Side-chain requirements of a nanobody designed against a DUF4160 domain-containing protein

An asparagine set in a helix, its amide able both to donate and to accept hydrogen bonds, is the most distinctive residue of the site considered here. It belongs to the target, a DUF4160 domain-containing protein from Bacteroidota.

The target sequence is: MNGLRKIIAGNFIFVVMPTLLTINGIRFFFYSNENREPMHLHVTKGNASGKVWLEPEIEQAYFDGFTKAEEKVIMEAVLSNLKELKLRWNEYFSK

The binder is a nanobody (VHH) with the starting sequence: QWQLVESGGGLVQAGGSLRLSCTASGFTISSNTMGWYRQTAGNEREWVAAITSSGIFAYADSVKGRFTISRDNAKNTVYLQMNSLKPEDTAVYYCAASRWEYRFFGGGYDYWGQGTPVTVSS

Predicted complex (target, then binder):
């Protein structure tokens, strides 16, 4: 529920952000790209949240409220699925 | 010879449940990520769920909260418990195995089953 976002950029557009997958309760999803940021994804679990850059290199932007074990799972999952995550980013945002 | 054999598919009414099984022969699943995919006619296979050798599990959003993946390494078998089934869950369900610990969706699975059809009627 808390993953829903509105795009506010001249024309008001409400965008439901799709969840890509959930790993041990950690939800992986895209926000709308209203700021034209480089490829990235977001993660949430309960009150924990985070952001991971996918380009130019995989890099944590931040993690807040995750354990170190959870952070490792997130980064390994991103690395192991990077090609497919980039493909889904392009499908979602290049339309 | 390496095989994955799915079973447990069939016809069920919306709101119902099915349990799929996938048994491996010719290799052990204990060091593999096991996954379930589904496919409708004319479409690419869609990833549904996965469970790693270490017991980390992952779900596509469309099935989260309704489907449960599990494994029994002693029986060399992975399961998909499907609850609260909807007509849009109608597909042929495939079991797959990957040597990559975190390969959940996309290509790169090494072994595939032949599929078990599931039909959910309204």
């Amino acid at each position: 529920m808390n993953g829903l976002r509105k795009i506010i950029a001249g024309n008001f557009i409400f965008v439901v952000m799709p969840t890509l997958l959930t790993i041990n309760g950690i939800r992986f999803f895209f926000y709308s790209n209203e700021n034209r940021e480089p490829m990235h994804l977001h993660v949430t679990k309960g009150n924990a949240s985070g952001k991971v850059w996918l380009e130019p290199e995989i890099e944590q932007a931040y993690f807040d409220g995750f354990t170190k074990a959870e952070e490792k799972v997130i980064m390994e999952a991103v690395l192991s699925n990077l090609k497919e995550l980039k493909l889904r980013w392009n499908e979602y945002f290049s339309k | 010879q390496w095989q994955l054999v799915e079973s447990g598919g069939g016809l069920v009414q919306a709101g119902g449940s099915l349990r799929l099984s996938c048994t491996a022969s010719g290799f052990t699943i204990s060091s593999n990520t096991m996954g379930w995919y589904r496919q409708t006619a004319g479409n690419e296979r869609e990833w549904v769920a996965a469970i790693t050798s270490s017991g980390i599990f992952a779900y596509a959003d469309s099935v989260k909260g309704r489907f449960t993946i599990s494994r029994d390494n002693a029986k060399n078998t992975v399961y998909l418990q499907m609850n609260s089934l909807k007509p849009e869950d109608t597909a042929v369900y495939y079991c797959a195995a990957s040597r990559w610990e975190y390969r959940f969706f996309g290509g790169g699975y090494d072994y595939w089953g032949q599929g078990t059809p599931v039909t959910v009627s309204s």

That asparagine is N81, and the helical part of the site also includes target V73, E76, A77, S80, E84, L85 and R88. The rest is a strand made of target L20, L21, T22 and I23, flanked by the loop residues T19 and N24. All structures and binding changes here are computed rather than measured, and reflect how favorable each variant's predicted interface appears. Each step mutates the running best, which is replaced only when a variant outranks it. The starting design has no reliably predicted position on the target.

1. The I56→F mutant is predicted to bind the target less avidly than the starting design. The mutation puts an aromatic ring in place of a branched aliphatic side chain in CDR2. Neither version is placed on the target with confidence, so contacts cannot explain the difference. The binder keeps I56.

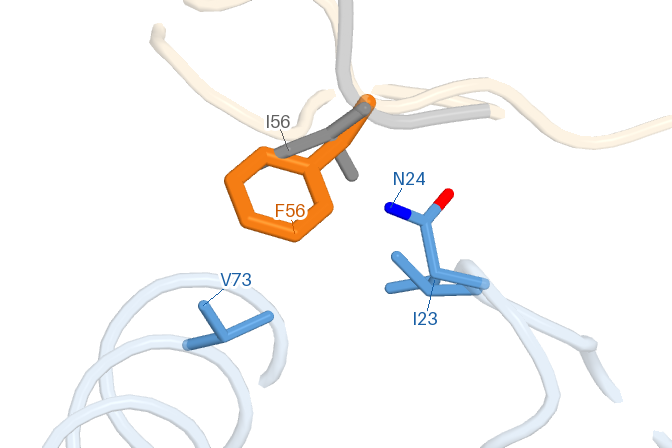
I56→F near target I23, N24 and V73, with the old side chain in gray, the new one in orange and the target's residues in blue. Here and below, any dashes link polar atoms that lie close in one sampled model; a bond that most other predictions lack is treated as absent in the text.

2. If the binder is given Y59→H, it is expected to bind the target better. A defined complex now emerges, in which this CDR2 histidine rests against target T22 and the two backbones share a hydrogen bond. The smaller ring may fit beside the target strand more easily than tyrosine does. H59 is carried forward.

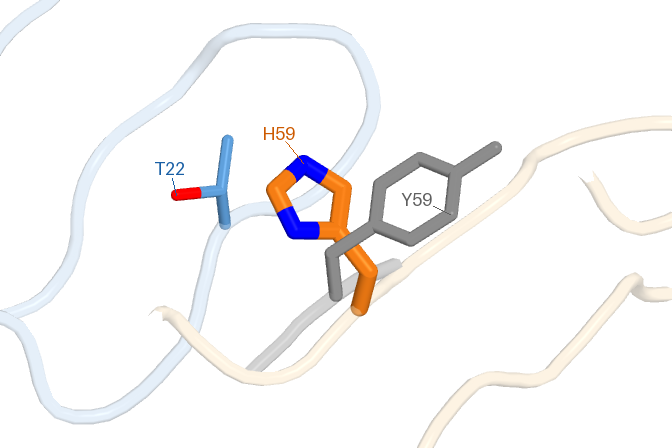
Y59→H shown with target T22.

3. Y102→T probably impairs binding severely, according to the prediction. In the running best, this CDR3 tyrosine lies against target V73 and E76, while its backbone hydrogen-bonds to target N81. With threonine the binder has no dependable placement, perhaps because a short, branched side chain cannot cover the same helical surface. Y102 stays.

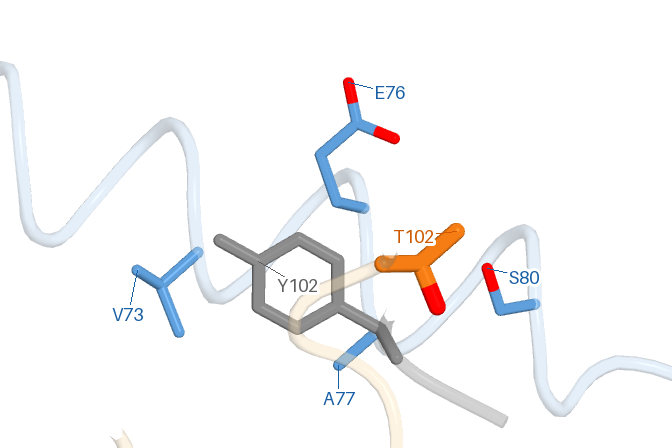
Y102→T laid onto the earlier design's pose, with target V73, E76, A77 and S80.

4. The F57→T mutant is predicted to bind far less avidly than the running best. F57, in CDR2, hydrogen-bonds through its main chain to target N24, including that residue's backbone. Threonine could in principle do the same, yet the modelled complex becomes uncertain. The contacts do not explain the loss, and the mutation is dropped.

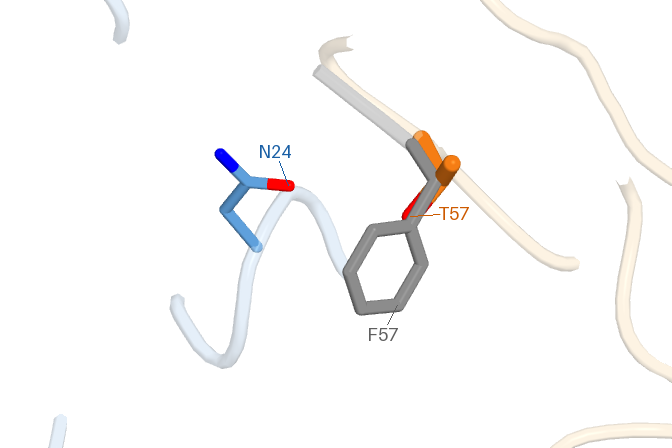
F57→T beside target N24.

5. Given W100→R, the binder is expected to bind the target better. Neither the tryptophan nor the arginine holds a steady contact with the target in these models, so the gain has no evident source at the interface. Exchanging a bulky ring for a flexible, charged side chain may affect how CDR3 is arranged. R100 joins the running best.

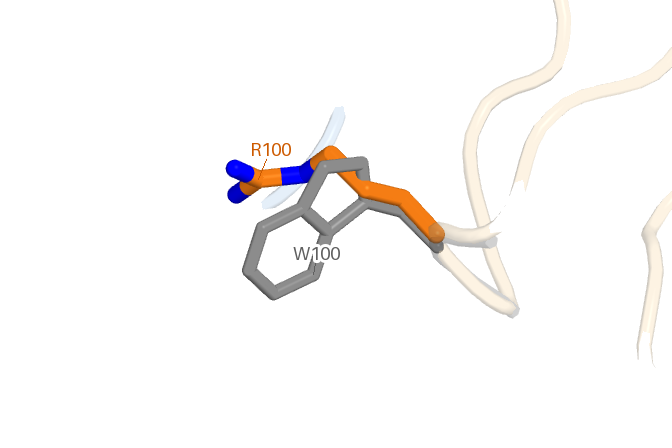
W100→R, with no target residue close enough to be drawn.

6. G55→Y probably causes a large loss of binding, as modelled. This CDR2 position only grazes target N24, whether it holds glycine or tyrosine, so the ring adds little contact. Elsewhere, binder K64 comes close to target R27, bringing like charges together. That repulsion could contribute, as could the loss of glycine's backbone freedom. G55 is retained.

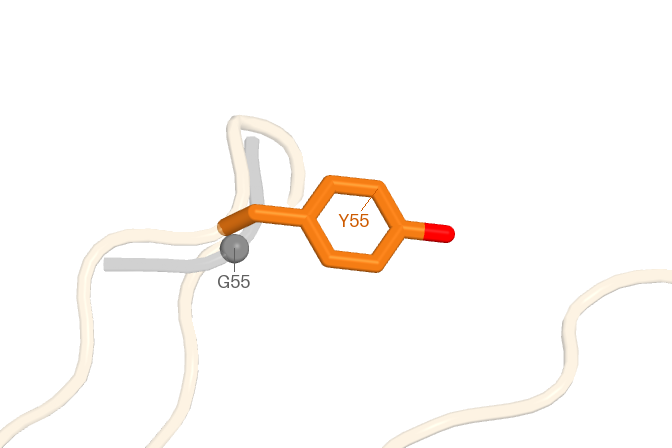
G55→Y, with no target residue near enough to appear.

7. The Y102→N mutant is expected to bind much less avidly than the running best. Here the tyrosine covers target V73, E76 and A77 and keeps its backbone bond to target N81, whereas the asparagine variant finds no convincing position. As with threonine, a small polar side chain seems unable to replace the broad ring. The running best is unchanged.

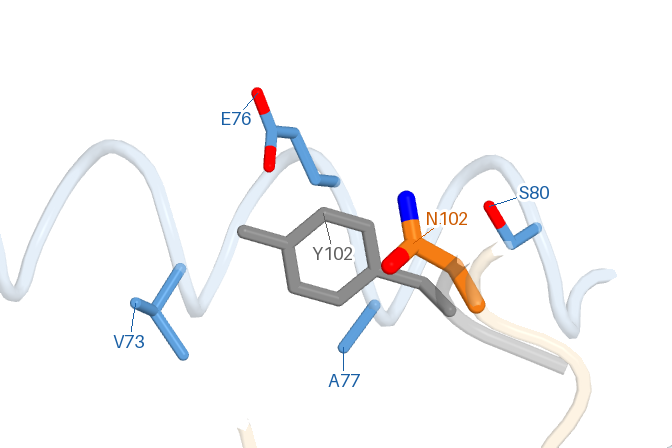
Y102→N with target V73, E76, A77 and S80.

8. If the binder is given F57→H, it is predicted to bind the target worse. Histidine preserves the main-chain hydrogen bonds to target N24, and adds both a side-chain hydrogen bond and packing against that residue. The extra contacts bring no net benefit, possibly because the position suits a hydrophobic side chain better than a polar one. F57 stays.

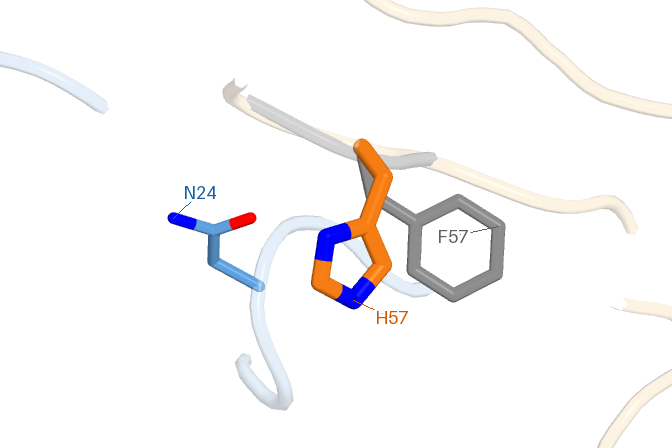
F57→H next to target N24.

9. F104→N probably weakens binding greatly, judging by the prediction. This CDR3 phenylalanine touches both target I23 in the strand and target N81 in the helix, and its backbone hydrogen-bonds to the latter. With asparagine there is no reliable complex, which suggests that a large nonpolar group is needed between the two parts of the site. F104 is kept.

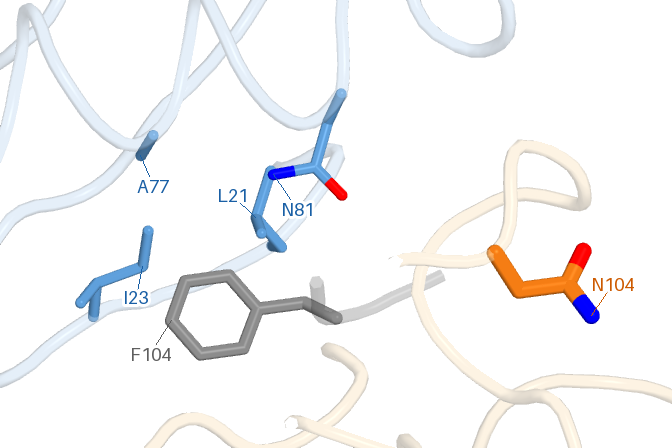
F104→N laid onto the earlier design's pose, with target L21, I23, A77 and N81.

10. The F57→L/R103→S mutant is predicted to bind more avidly than the running best. Leucine maintains the backbone bonds to target N24. In CDR3, the arginine's hydrogen bond to the backbone of target S80 disappears, and serine only brushes target N81. Binder K64, F104 and F105 gain packing against target T22, A77 and L20, respectively, while binder H59 and Y102 lose theirs against target T22 and V73. The CDR3 phenylalanines may be seated better, but this step alone cannot credit either mutation. Both are carried forward.

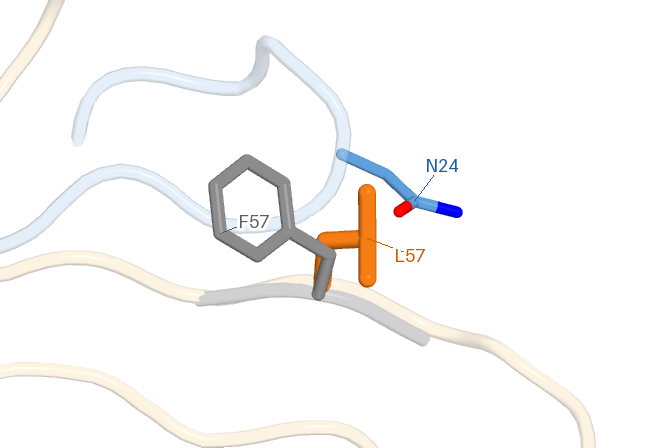
F57→L shown with target N24.

11. With G106→Y, the binder is expected to bind the target far worse. The backbone of this CDR3 glycine hydrogen-bonds to target N81, and the tyrosine variant cannot be placed with any certainty. A likely reason is that the loop passes too close to the helix to admit a large side chain. G106 remains.

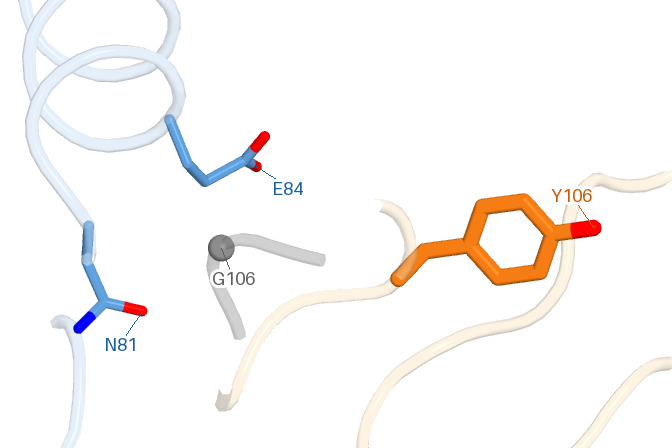
G106→Y laid onto the earlier design's pose, with target N81 and E84.

12. I56→L/G106→S probably impairs binding heavily, as computed. Leucine meets target N24 and V73 just as isoleucine does, and serine keeps the backbone bond to target N81 while also pressing against it. However, binder F104 loses its packing with target L21 and A77, and binder F105 its packing with target L20. Serine may nudge the loop out of place, although the two mutations cannot be separated here. Neither is kept.

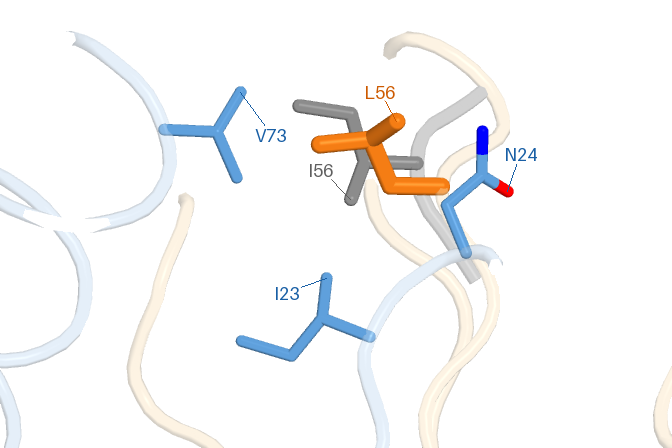
I56→L with target I23, N24 and V73.

13. The Y102→H mutant is predicted to bind far less avidly than the running best. The tyrosine at this stage leans on target E76 and bonds through its backbone to target N81, while histidine leaves the binding geometry unresolved. Aromatic character alone therefore seems insufficient, and the larger, more hydrophobic ring of tyrosine may be what counts. Y102 is retained.

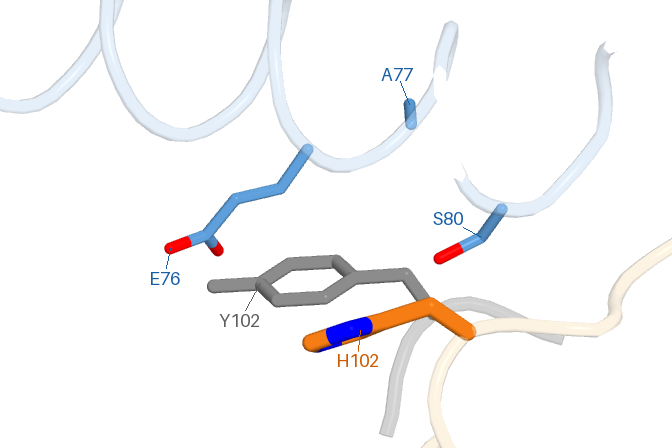
Y102→H near target E76, A77 and S80.

14. If the binder is given A58→L/Y102→N, it is expected to bind much worse. A58, in CDR2, sits against target I23, and Y102 engages target E76 and N81, but the double mutant has no trustworthy placement. Because Y102→N is damaging by itself in step 7, this result says little about leucine at position 58. Both mutations are discarded.

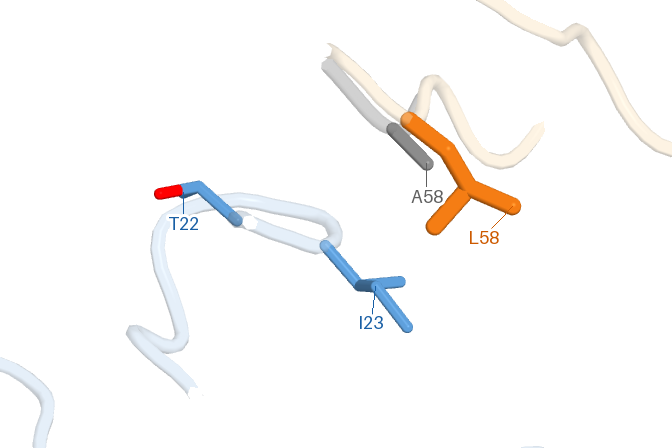
A58→L laid onto the earlier design's pose, with target T22 and I23.

15. L57→F probably improves binding, according to the prediction. The backbone bonds to target N24 are unchanged, while packing against target T22 passes from binder K64 back to H59. Phenylalanine may help position CDR2 along the strand. This variant becomes the running best. It differs from the step 5 design only by R103→S, which points to that mutation as the source of the gain in step 10.

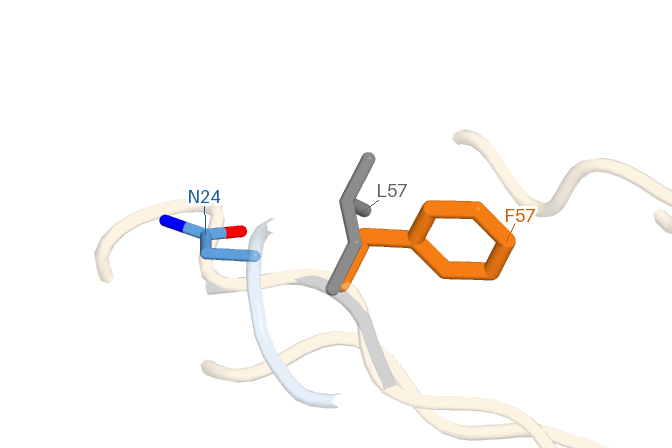
L57→F beside target N24.

16. The H59→Q mutant is expected to bind less avidly than the running best. Glutamine preserves the main-chain pairing with target T22 but no longer packs against it. Since tyrosine also ranks below histidine, a compact ring appears to fit here better than either a larger ring or a flexible amide. H59 stays.

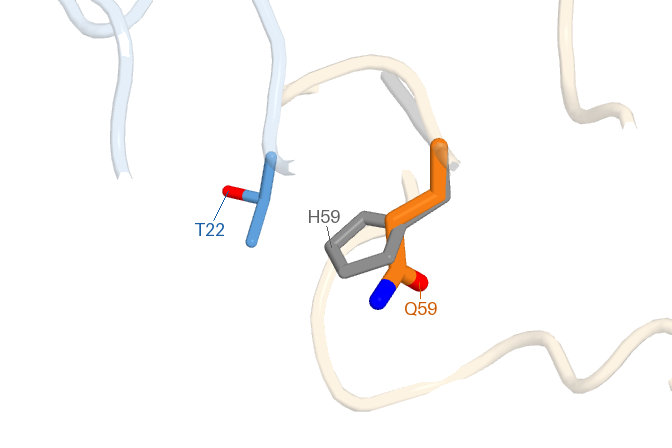
H59→Q next to target T22.

17. Given F57→S, the binder is predicted to bind the target far worse. Phenylalanine's hydrogen bonds to target N24 need only its backbone, yet the serine variant has no well-defined position. Together with the threonine, histidine and leucine variants, this suggests that hydrophobic bulk supports the local structure in a way the target contacts do not reveal. F57 is kept.

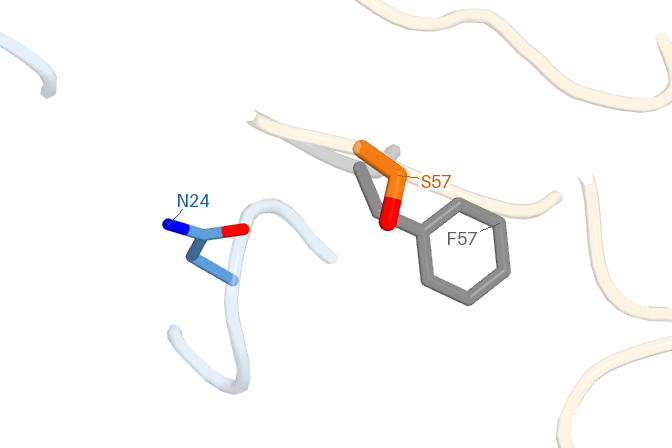
F57→S laid onto the earlier design's pose, with target N24.

18. F104→H probably impairs binding severely, as modelled. The phenylalanine lies among target L21, I23 and A77, all nonpolar, with its backbone bonded to target N81. Histidine, like asparagine, yields no credible complex, presumably because a polar side chain is costly to bury in this patch. The running best stands.

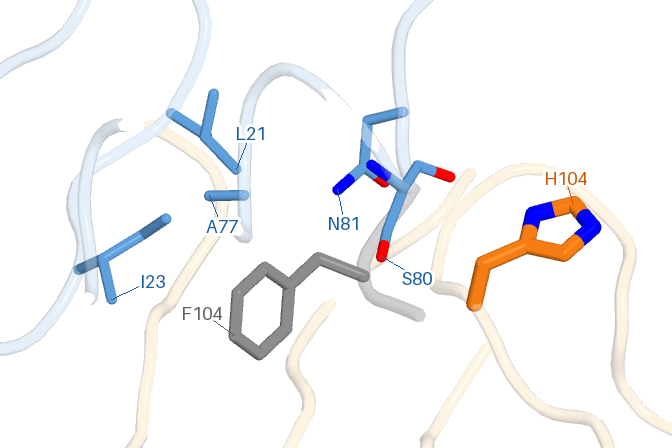
F104→H laid onto the earlier design's pose, with target L21, I23, A77, S80 and N81.

The best design overall is that of step 15, which carries Y59→H/W100→R/R103→S relative to the start. It is predicted to bind far better than the starting design, and its interface is modelled with confidence.

Its sequence is: QWQLVESGGGLVQAGGSLRLSCTASGFTISSNTMGWYRQTAGNEREWVAAITSSGIFAHADSVKGRFTISRDNAKNTVYLQMNSLKPEDTAVYYCAASRREYSFFGGGYDYWGQGTPVTVSS

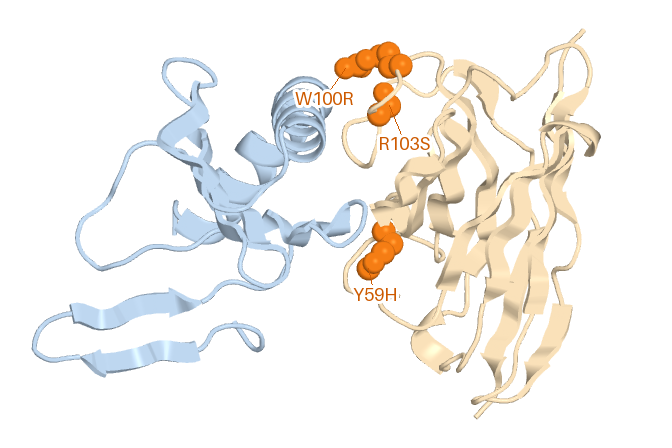
The whole final complex, with the target in pale blue, the binder in pale orange and the side chains that differ from the start as orange spheres.

The predictions favor a binder that hydrogen-bonds to this target largely through its backbone and surrounds those bonds with well-fitted rings. In CDR3, the main chain of Y102, F104, F105 and G106 engages target N81. Position 102 favors tyrosine against target V73 and E76, and position 104 favors phenylalanine against target L21, I23 and A77. Binder F105 spans target L20, L21, N81, E84, L85 and R88, although no mutation tests it. Glycine is preferred at binder position 106, serine over arginine at 103, and arginine over tryptophan at 100, where it reaches the backbone of target S80 in the final model.

Along the strand, the predictions favor a CDR2 whose backbone pairs with target N24 and T22, with a large hydrophobic residue at 57, preferably phenylalanine, and histidine at 59. Binder I56 and A58 add packing, as do the framework residues W47 and D61, against target L21 and T19 respectively. The changes to avoid are smaller polar side chains at binder positions 57, 102 and 104, even the aromatic histidine, and bulky replacements for the glycines at 55 and 106.